Minibinder design against a sigma-70 region 4 protein

The surface covered by the binder was a mostly helical face of the RNA polymerase sigma-70 region 4 domain-containing protein from Lentilactobacillus senioris DSM 24302 = JCM 17472. It mixed aromatic and aliphatic side chains with charged ones and included a short loop. The starting design, an 85-residue minibinder, met it with its first and fourth helices.

Target sequence: MVFNAKKYIESILHDYPYCDQYINDRVKNMVQEAAEESLRNSNKDLTEKQIKEALYDGYKDPTIKDPKIWALKRDNNLAGLQDNQDVINACLAELNEHDLKIIAAVFFSDYRTATEAAEHLHVSGAKVSRVANKFIKAVAKRKGFEL

Starting binder sequence: MSFREAFWDFFVDPDSLESFLAVLARAAEEHDLSDEQKELVKQLIDAAKAYKAVSDDPSASNKEKREAFIEPIKIYFLLKDVLEE

Here is the predicted structure of the unmutated complex.
Amino acid sequence: MVFNAKKYIESILHDYPYCDQYINDRVKNMVQEAAEESLRNSNKDLTEKQIKEALYDGYKDPTIKDPKIWALKRDNNLAGLQDNQDVINACLAELNEHDLKIIAAVFFSDYRTATEAAEHLHVSGAKVSRVANKFIKAVAKRKGFEL
Amino acid sequence: MSFREAFWDFFVDPDSLESFLAVLARAAEEHDLSDEQKELVKQLIDAAKAYKAVSDDPSASNKEKREAFIEPIKIYFLLKDVLEE
Repeated sequence: MVFNAKKYIESILHDYPYCDQYINDRVKNMVQEAAEESLRNSNKDLTEKQIKEALYDGYKDPTIKDPKIWALKRDNNLAGLQDNQDVINACLAELNEHDLKIIAAVFFSDYRTATEAAEHLHVSGAKVSRVANKFIKAVAKRKGFEL
Repeated sequence: MSFREAFWDFFVDPDSLESFLAVLARAAEEHDLSDEQKELVKQLIDAAKAYKAVSDDPSASNKEKREAFIEPIKIYFLLKDVLEE
């Protein structure tokens, strides 16, 4: 499959409303895996709950250098989700209210197509396409892609 | 009117706030929600009211609008599968 940067940017825009959920789920899964590994490899009399609490506490504390905690903090998938969220937030902050509603209707809605967004917002389909394409290019540029 | 329809009608036209809140309250009563989900319903009510207030404020900055406009969408997607029928 040939990489398509525009398709990639569109996909992360459609995922944007879920970013917090995906980040939380990733952290939860990594903590669960680390706790299970710790239980298998330890002679300590700790419960799974106690190990998970220690892992969450260590994940949040920037001074902790434990190899297991370090691996959680350096997860590339988590970093990718956070970067996508930060880039999109930065681009959204530059939009006026009207363009923000267009972007939300096109990318963050589970009911609206570009045609439905244009009709509901009382703007031309050409305006909707222009705003959406400009926004895709802005996100792509911050992600390091030329569109 | 479904929860999905009421939310997006409200998002496009925030004058529909009271209609949306009525639909949300009815949906929340019709489902057996966890404590976390009940808290999310409360957060969505607060986010919807904040969005309406910022939408009505001609002096609101773009940063204030972004934060107020996006937050209800994020919470909607955490609740939609539970409250959708």

All structures and effects described here came from computer prediction, and none was measured. Each candidate was made from, and compared with, the best design so far, called the template.

Candidate 1 had isoleucine in place of Arg66 and methionine in place of Phe77, both in helix 4. The predicted outcome was a loss of binding. Ile66 kept the arginine's contacts with target Leu92 and Ala93 but fell short of Asn89. Met77 stayed against target Tyr18 and Asp110 while giving up Pro17 and Phe108, and the binder's Lys80 lost its salt bridge to Asp110. Thinner coverage may have been the cost, though neither edit could be blamed alone.

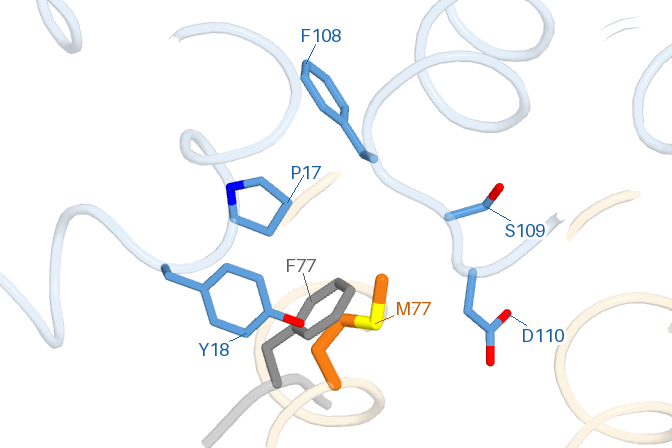
Methionine in place of Phe77 near target Pro17, Tyr18, Phe108 and Asp110, with the old side chain gray, the new one orange and target residues blue. Here and below, any dashes link polar atoms that lie close in one sampled model; some don't hold up in repeat predictions, and the text doesn't count them.

Candidate 2 had methionine in place of Phe69 and alanine in place of Ile73, a turn apart in helix 4. The pair was predicted to be a large loss for binding, and no reliable bound structure emerged. In the template, Phe69 had rested on target Glu97, Leu100 and Lys101, and Ile73 on Pro17 and Phe108. Exchanging a rigid ring for a flexible chain while shortening its neighbor probably weakened the hydrophobic center of the interface.

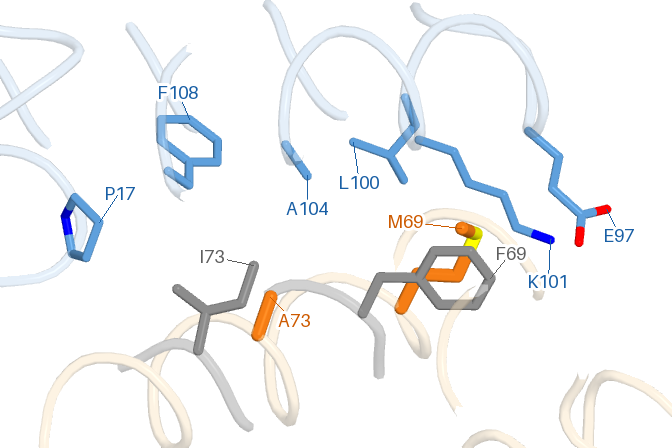
Methionine in place of Phe69 and alanine in place of Ile73, with target Pro17, Glu97, Leu100, Lys101 and Phe108.

Candidate 3 had histidine in place of Leu78 and tryptophan in place of Lys80, late in helix 4. The call on predicted binding was strongly unfavorable, and the binder could not be placed with confidence. Leu78 had lain against target Gln21, and Lys80 had paired with target Asp110. Histidine is more polar than leucine, and tryptophan is bulky and uncharged, so either could have disturbed this end of the interface.

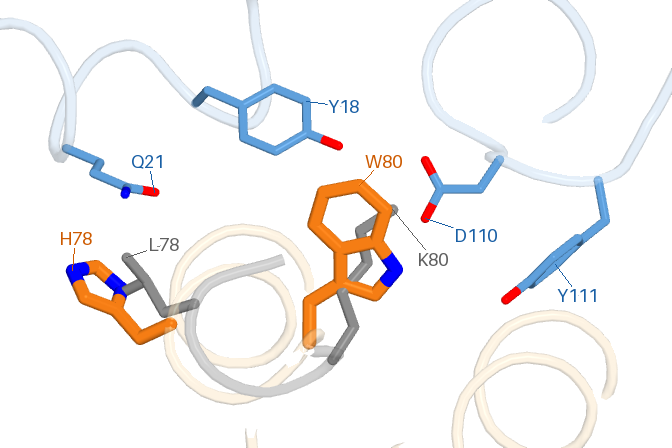
Histidine in place of Leu78 and tryptophan in place of Lys80, with target Tyr18, Gln21, Asp110 and Tyr111.

Candidate 4 had phenylalanine in place of Ser2, in the opening loop, and valine in place of Arg4, in helix 1. The computed binding verdict was much worsened, with no dependable model of the complex. Ser2 had made no lasting contact, whereas Arg4 had leaned on target Tyr111 and formed a salt bridge with Asp110. Valine has neither the reach nor the charge for that role, which made it the likelier cause.

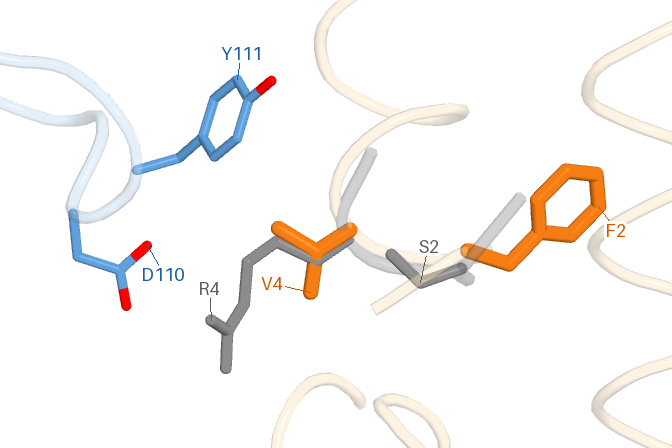
Phenylalanine in place of Ser2 and valine in place of Arg4, with target Asp110 and Tyr111.

Candidate 5 had asparagine in place of Asp9, in helix 1, and glycine in place of Glu84, at the end of helix 4. This binder was predicted to underperform the template. Asp9 had formed a salt bridge with target Arg112, while the neutral Asn9 only grazed His120. Position 84 stayed clear of the target in both designs. The missing charge pair was a plausible explanation, although glycine can also loosen a helix end.

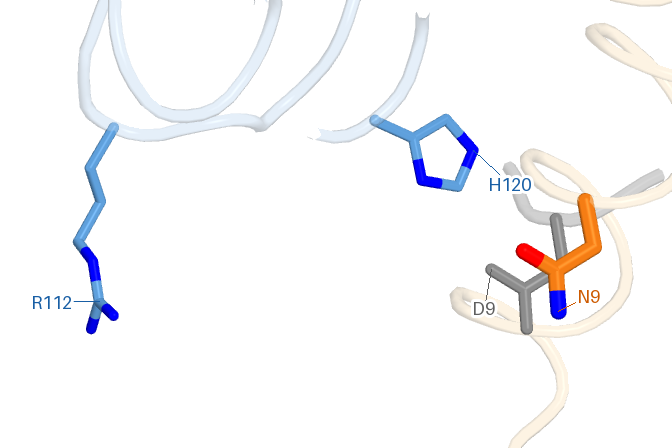
Asparagine in place of Asp9, with target Arg112 and His120.

Candidate 6 had tyrosine in place of Arg4, in helix 1, and asparagine in place of Lys65, in helix 4. Predicted binding suffered badly, and the binding arrangement became uncertain. The edits removed the positive partners that these positions had offered to target Asp110 and Glu97, respectively. As in candidate 4, an uncharged residue at position 4 accompanied a large loss, suggesting that the arginine mattered, though it was never changed alone.

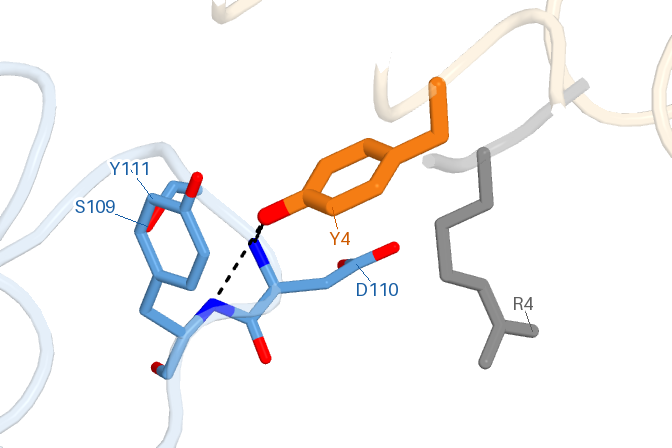
Tyrosine in place of Arg4, with target Ser109, Asp110 and Tyr111.

Candidate 7 had serine in place of Val12, in helix 1, and alanine in place of Ser55, in helix 3. The modelled outcome was weaker binding. Val12 had nestled against target His120 and Leu121 and made a backbone hydrogen bond to Lys101. Ser12 offered only a hydrogen bond to His120, while Ala55 gave up a faint contact with target Glu97. The new polar bond apparently did not repay the lost packing.

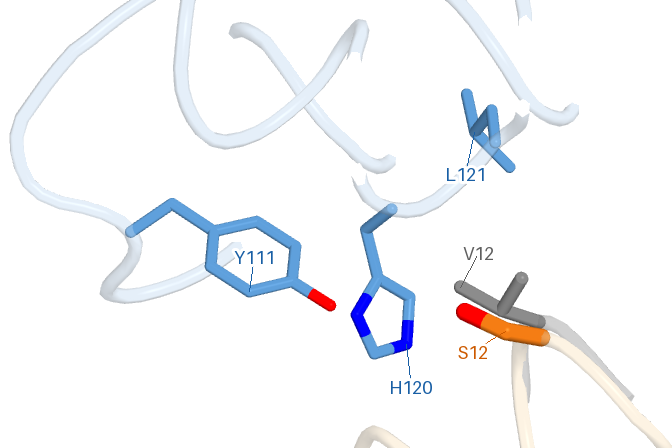
Serine in place of Val12, with target Tyr111, His120 and Leu121.

Candidate 8 had leucine in place of Tyr51, in helix 3, and methionine in place of Phe77, in helix 4. Together they were a non-event for predicted binding. Tyr51 had only brushed target Lys101, and Leu51 made no steady contact. Met77 touched target Tyr18 and Ser109, again leaving Pro17 and Phe108. The ring at position 77 therefore looked dispensable, hinting that candidate 1 had been hurt more by losing Arg66.

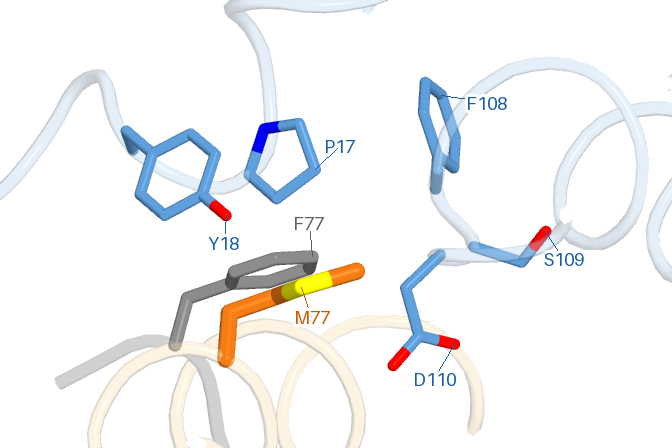
Methionine in place of Phe77, with target Pro17, Tyr18, Phe108, Ser109 and Asp110.

Candidate 9 had lysine in place of Trp8, in helix 1, and leucine in place of Ile70, in helix 4. The call on predicted binding was strongly favorable. Trp8 had covered target Phe108, Ser109 and Tyr111 and hydrogen-bonded to Asp110. Lys8 lay along Asp110 and Tyr111 and reached Glu116 for a new salt bridge, a good use of a long, positively tipped chain near acidic residues. Leu70 kept target Phe108 but released Tyr16 and Leu92. The binder's Phe11, Arg66 and Phe69 also shifted, gaining target Ala105, Leu100 and Ala104, respectively. The charge pair and the adjusted fit may both have helped. Both edits were carried forward in the new template.

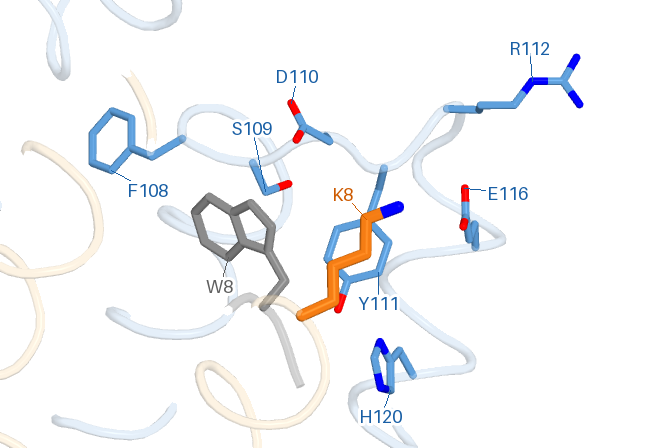
Lysine in place of Trp8, with target Phe108, Asp110, Tyr111 and Glu116.

Candidate 10 had methionine in place of Phe11, in helix 1, and alanine in place of Phe77, in helix 4. The computed binding verdict was improved. Phe11 had sat on target Ala104 and Ala105, whereas Met11 just skimmed Lys101. Ala77 retained target Tyr18 but dropped Pro17, Phe108 and Ser109. The binder's Lys8 also left target Asp110, and Val12 lost its backbone bond to Lys101. These shrinking contacts did not explain the gain. Both edits were kept, and this candidate became the template.

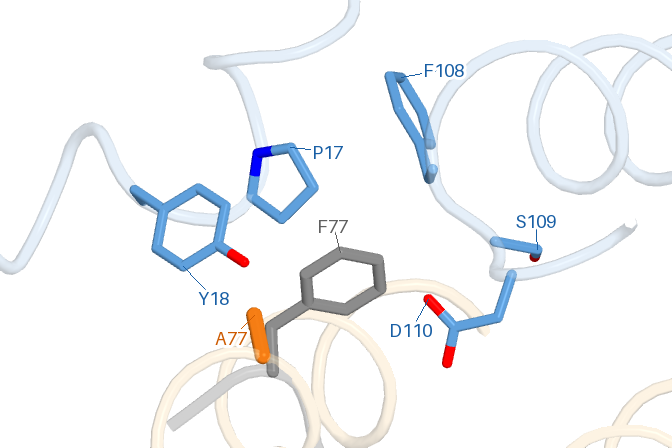
Alanine in place of Phe77, with target Pro17, Tyr18, Phe108 and Ser109.

Candidate 11 had phenylalanine in place of Leu70 and serine in place of Ala77, both in helix 4. This binder was predicted to fall far below the template. Phe70 added target Tyr16, Leu92 and Leu100 to the leucine's contact with Phe108, and Ser77 stayed on Tyr18. Elsewhere, binder Lys8 lost its salt bridge to target Glu116, Val12 left His120, and Lys74 left Tyr16. The larger ring may have gained local contact by pushing the rest of the binder out of position.

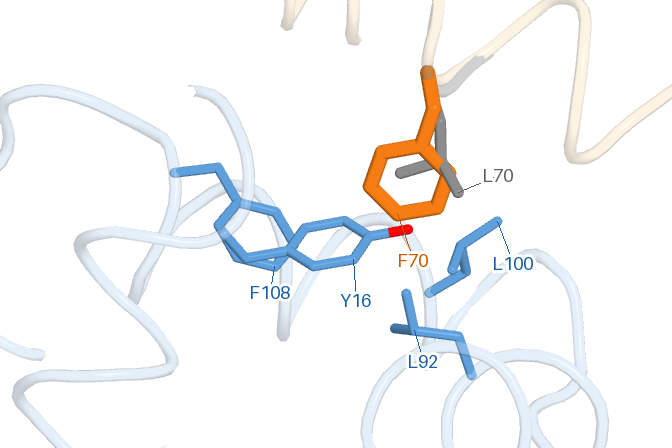
Phenylalanine in place of Leu70, with target Tyr16, Leu92, Leu100 and Phe108.

Candidate 12 had threonine in place of Val12, in helix 1, and phenylalanine in place of Leu70, in helix 4. Predicted binding suffered heavily. Thr12 preserved the valine's packing on target His120 and added a hydrogen bond to it. Phe70 spread over the same patch as in candidate 11, and binder Lys8 again traded its bridge with target Glu116 for contact with Asp110. The repeated pattern pointed toward the phenylalanine more than the threonine.

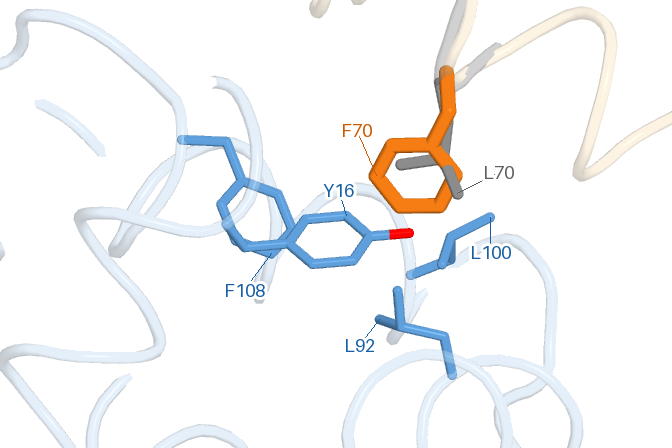
Phenylalanine in place of Leu70, with target Tyr16, Leu92, Leu100 and Phe108.

Candidate 13 had phenylalanine in place of Leu70 and arginine in place of Lys80, both in helix 4. The predicted outcome was a large loss of binding, with no trustworthy bound structure. Leu70 had rested on target Phe108, while Lys80 had been only lightly in touch with Tyr18 and Asp110, and arginine preserved its charge. Phe70 had now fared badly beside three different edits, suggesting that the position could not comfortably hold an aromatic ring.

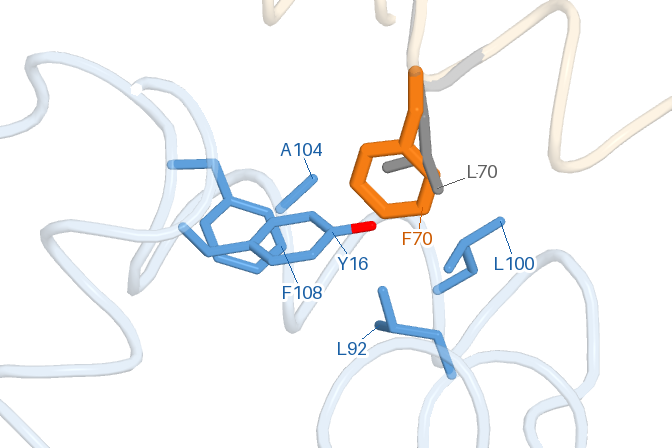
Phenylalanine in place of Leu70, with target Tyr16, Leu92, Leu100, Ala104 and Phe108.

Candidate 14 had phenylalanine in place of Lys8, in helix 1, and methionine in place of Ile73, in helix 4. The pair was computed to be a major loss for binding. Phe8 met target Ser109 and His120, with a backbone hydrogen bond to the latter, but abandoned Tyr111 and the salt bridge to Glu116. Met73 moved from target Pro17 to Phe108, and binder Tyr76 lost its hydrogen bond to Asp110. Binder Glu5 no longer sat near the like-charged target Glu116, but that was evidently not enough. The result fitted a preference for positive charge over a ring at position 8, though Met73 may have contributed.

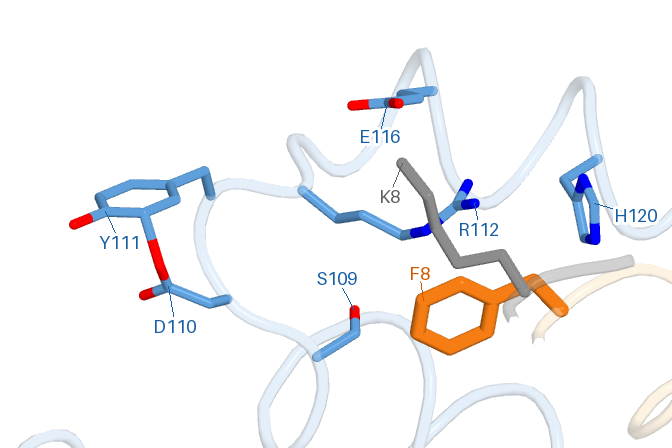
Phenylalanine in place of Lys8, with target Ser109, Tyr111, Glu116 and His120.

Candidate 15 had alanine in place of Phe69 and phenylalanine in place of Tyr76, both in helix 4. The call on predicted binding was strongly unfavorable, and no convincing complex was obtained. Phe69 had covered target Leu100, Lys101 and Ala104, a span too wide for alanine. Phe76 lacked the hydroxyl with which tyrosine could bond to target Asp110. Either loss could have mattered, and the result echoed the removal of the Phe69 ring in candidate 2.

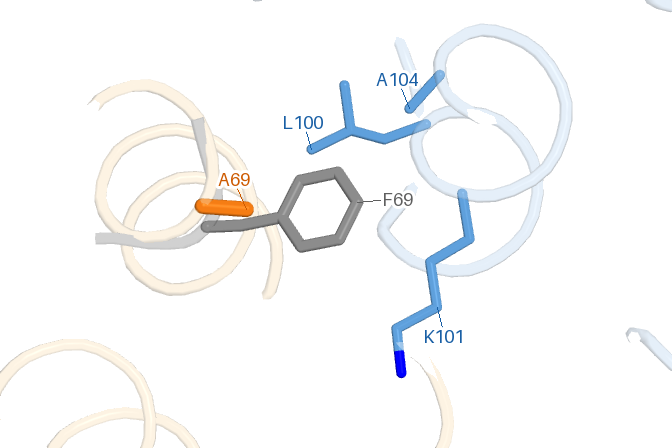
Alanine in place of Phe69, laid onto the earlier design's pose, with target Leu100, Lys101 and Ala104.

Candidate 16 had arginine in place of Lys65 and tyrosine in place of Lys74, both in helix 4. The modelled binding verdict was sharply worsened. Arg65, like the lysine, hardly reached target Glu97. Tyr74 kept the packing on target Tyr16 and added a hydrogen bond to it. However, binder Lys8 lost its bridge to target Glu116, and Val12 came away from His120. As with Phe70, a new ring on helix 4 may have displaced helix 1.

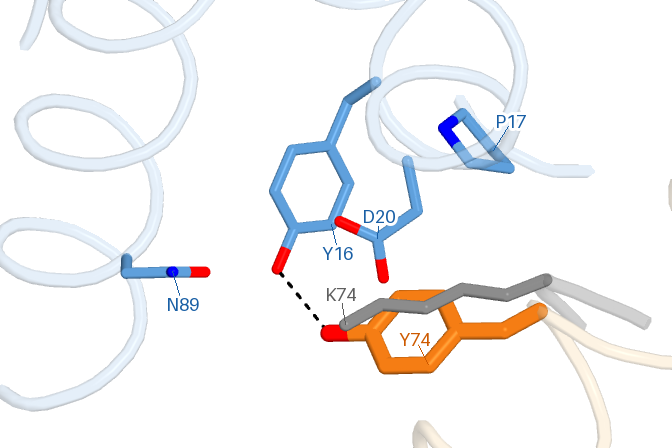
Tyrosine in place of Lys74, with target Tyr16, Pro17, Asp20 and Asn89.

The best design overall was candidate 10, with lysine in place of Trp8, methionine in place of Phe11, leucine in place of Ile70 and alanine in place of Phe77. It was predicted to bind far better than the starting design, and its interface was modelled with confidence.

Final binder sequence: MSFREAFKDFMVDPDSLESFLAVLARAAEEHDLSDEQKELVKQLIDAAKAYKAVSDDPSASNKEKREAFLEPIKIYALLKDVLEE

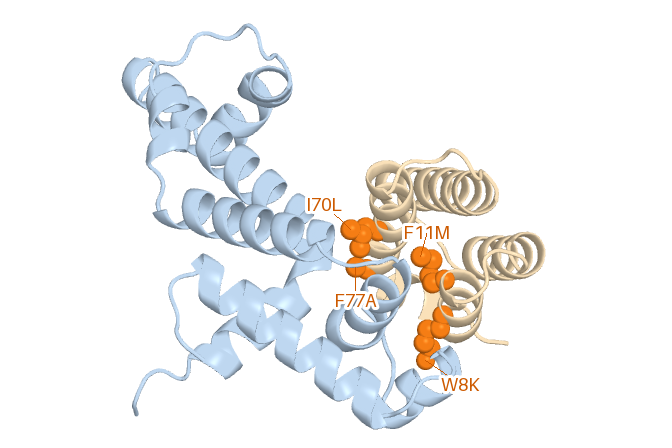
The whole final complex, with the target pale blue, the binder pale orange and the side chains that differ from the start as orange spheres.

Edits always came in pairs, so the preferences of single positions remained inferences. On binder helix 1, the predictions favored long positive side chains facing the target's acidic residues: Arg4 for Asp110, and Lys8 along Tyr111 to Glu116. They also favored keeping Asp9 and the nonpolar Val12, both of which ended up against target His120.

On binder helix 4, they favored the long Arg66 over target Leu92, Ala93 and Leu100, and the Phe69 ring over Leu100, Lys101 and Ala104. Medium aliphatic side chains suited positions 70 and 73, against target Phe108 and Pro17. Binder Lys74 met target Tyr16, Tyr76 hydrogen-bonded to Asp110, Leu78 covered Tyr18 and Gln21, and alanine was enough at position 77.

The predictions argued against aromatic rings at binder positions 8, 70 and 74, uncharged residues at position 4, and removal of the ring at position 69. Extra local contact was a poor guide: once the salt bridge from binder Lys8 to target Glu116 had formed, every candidate seen to lose it was predicted to bind far worse.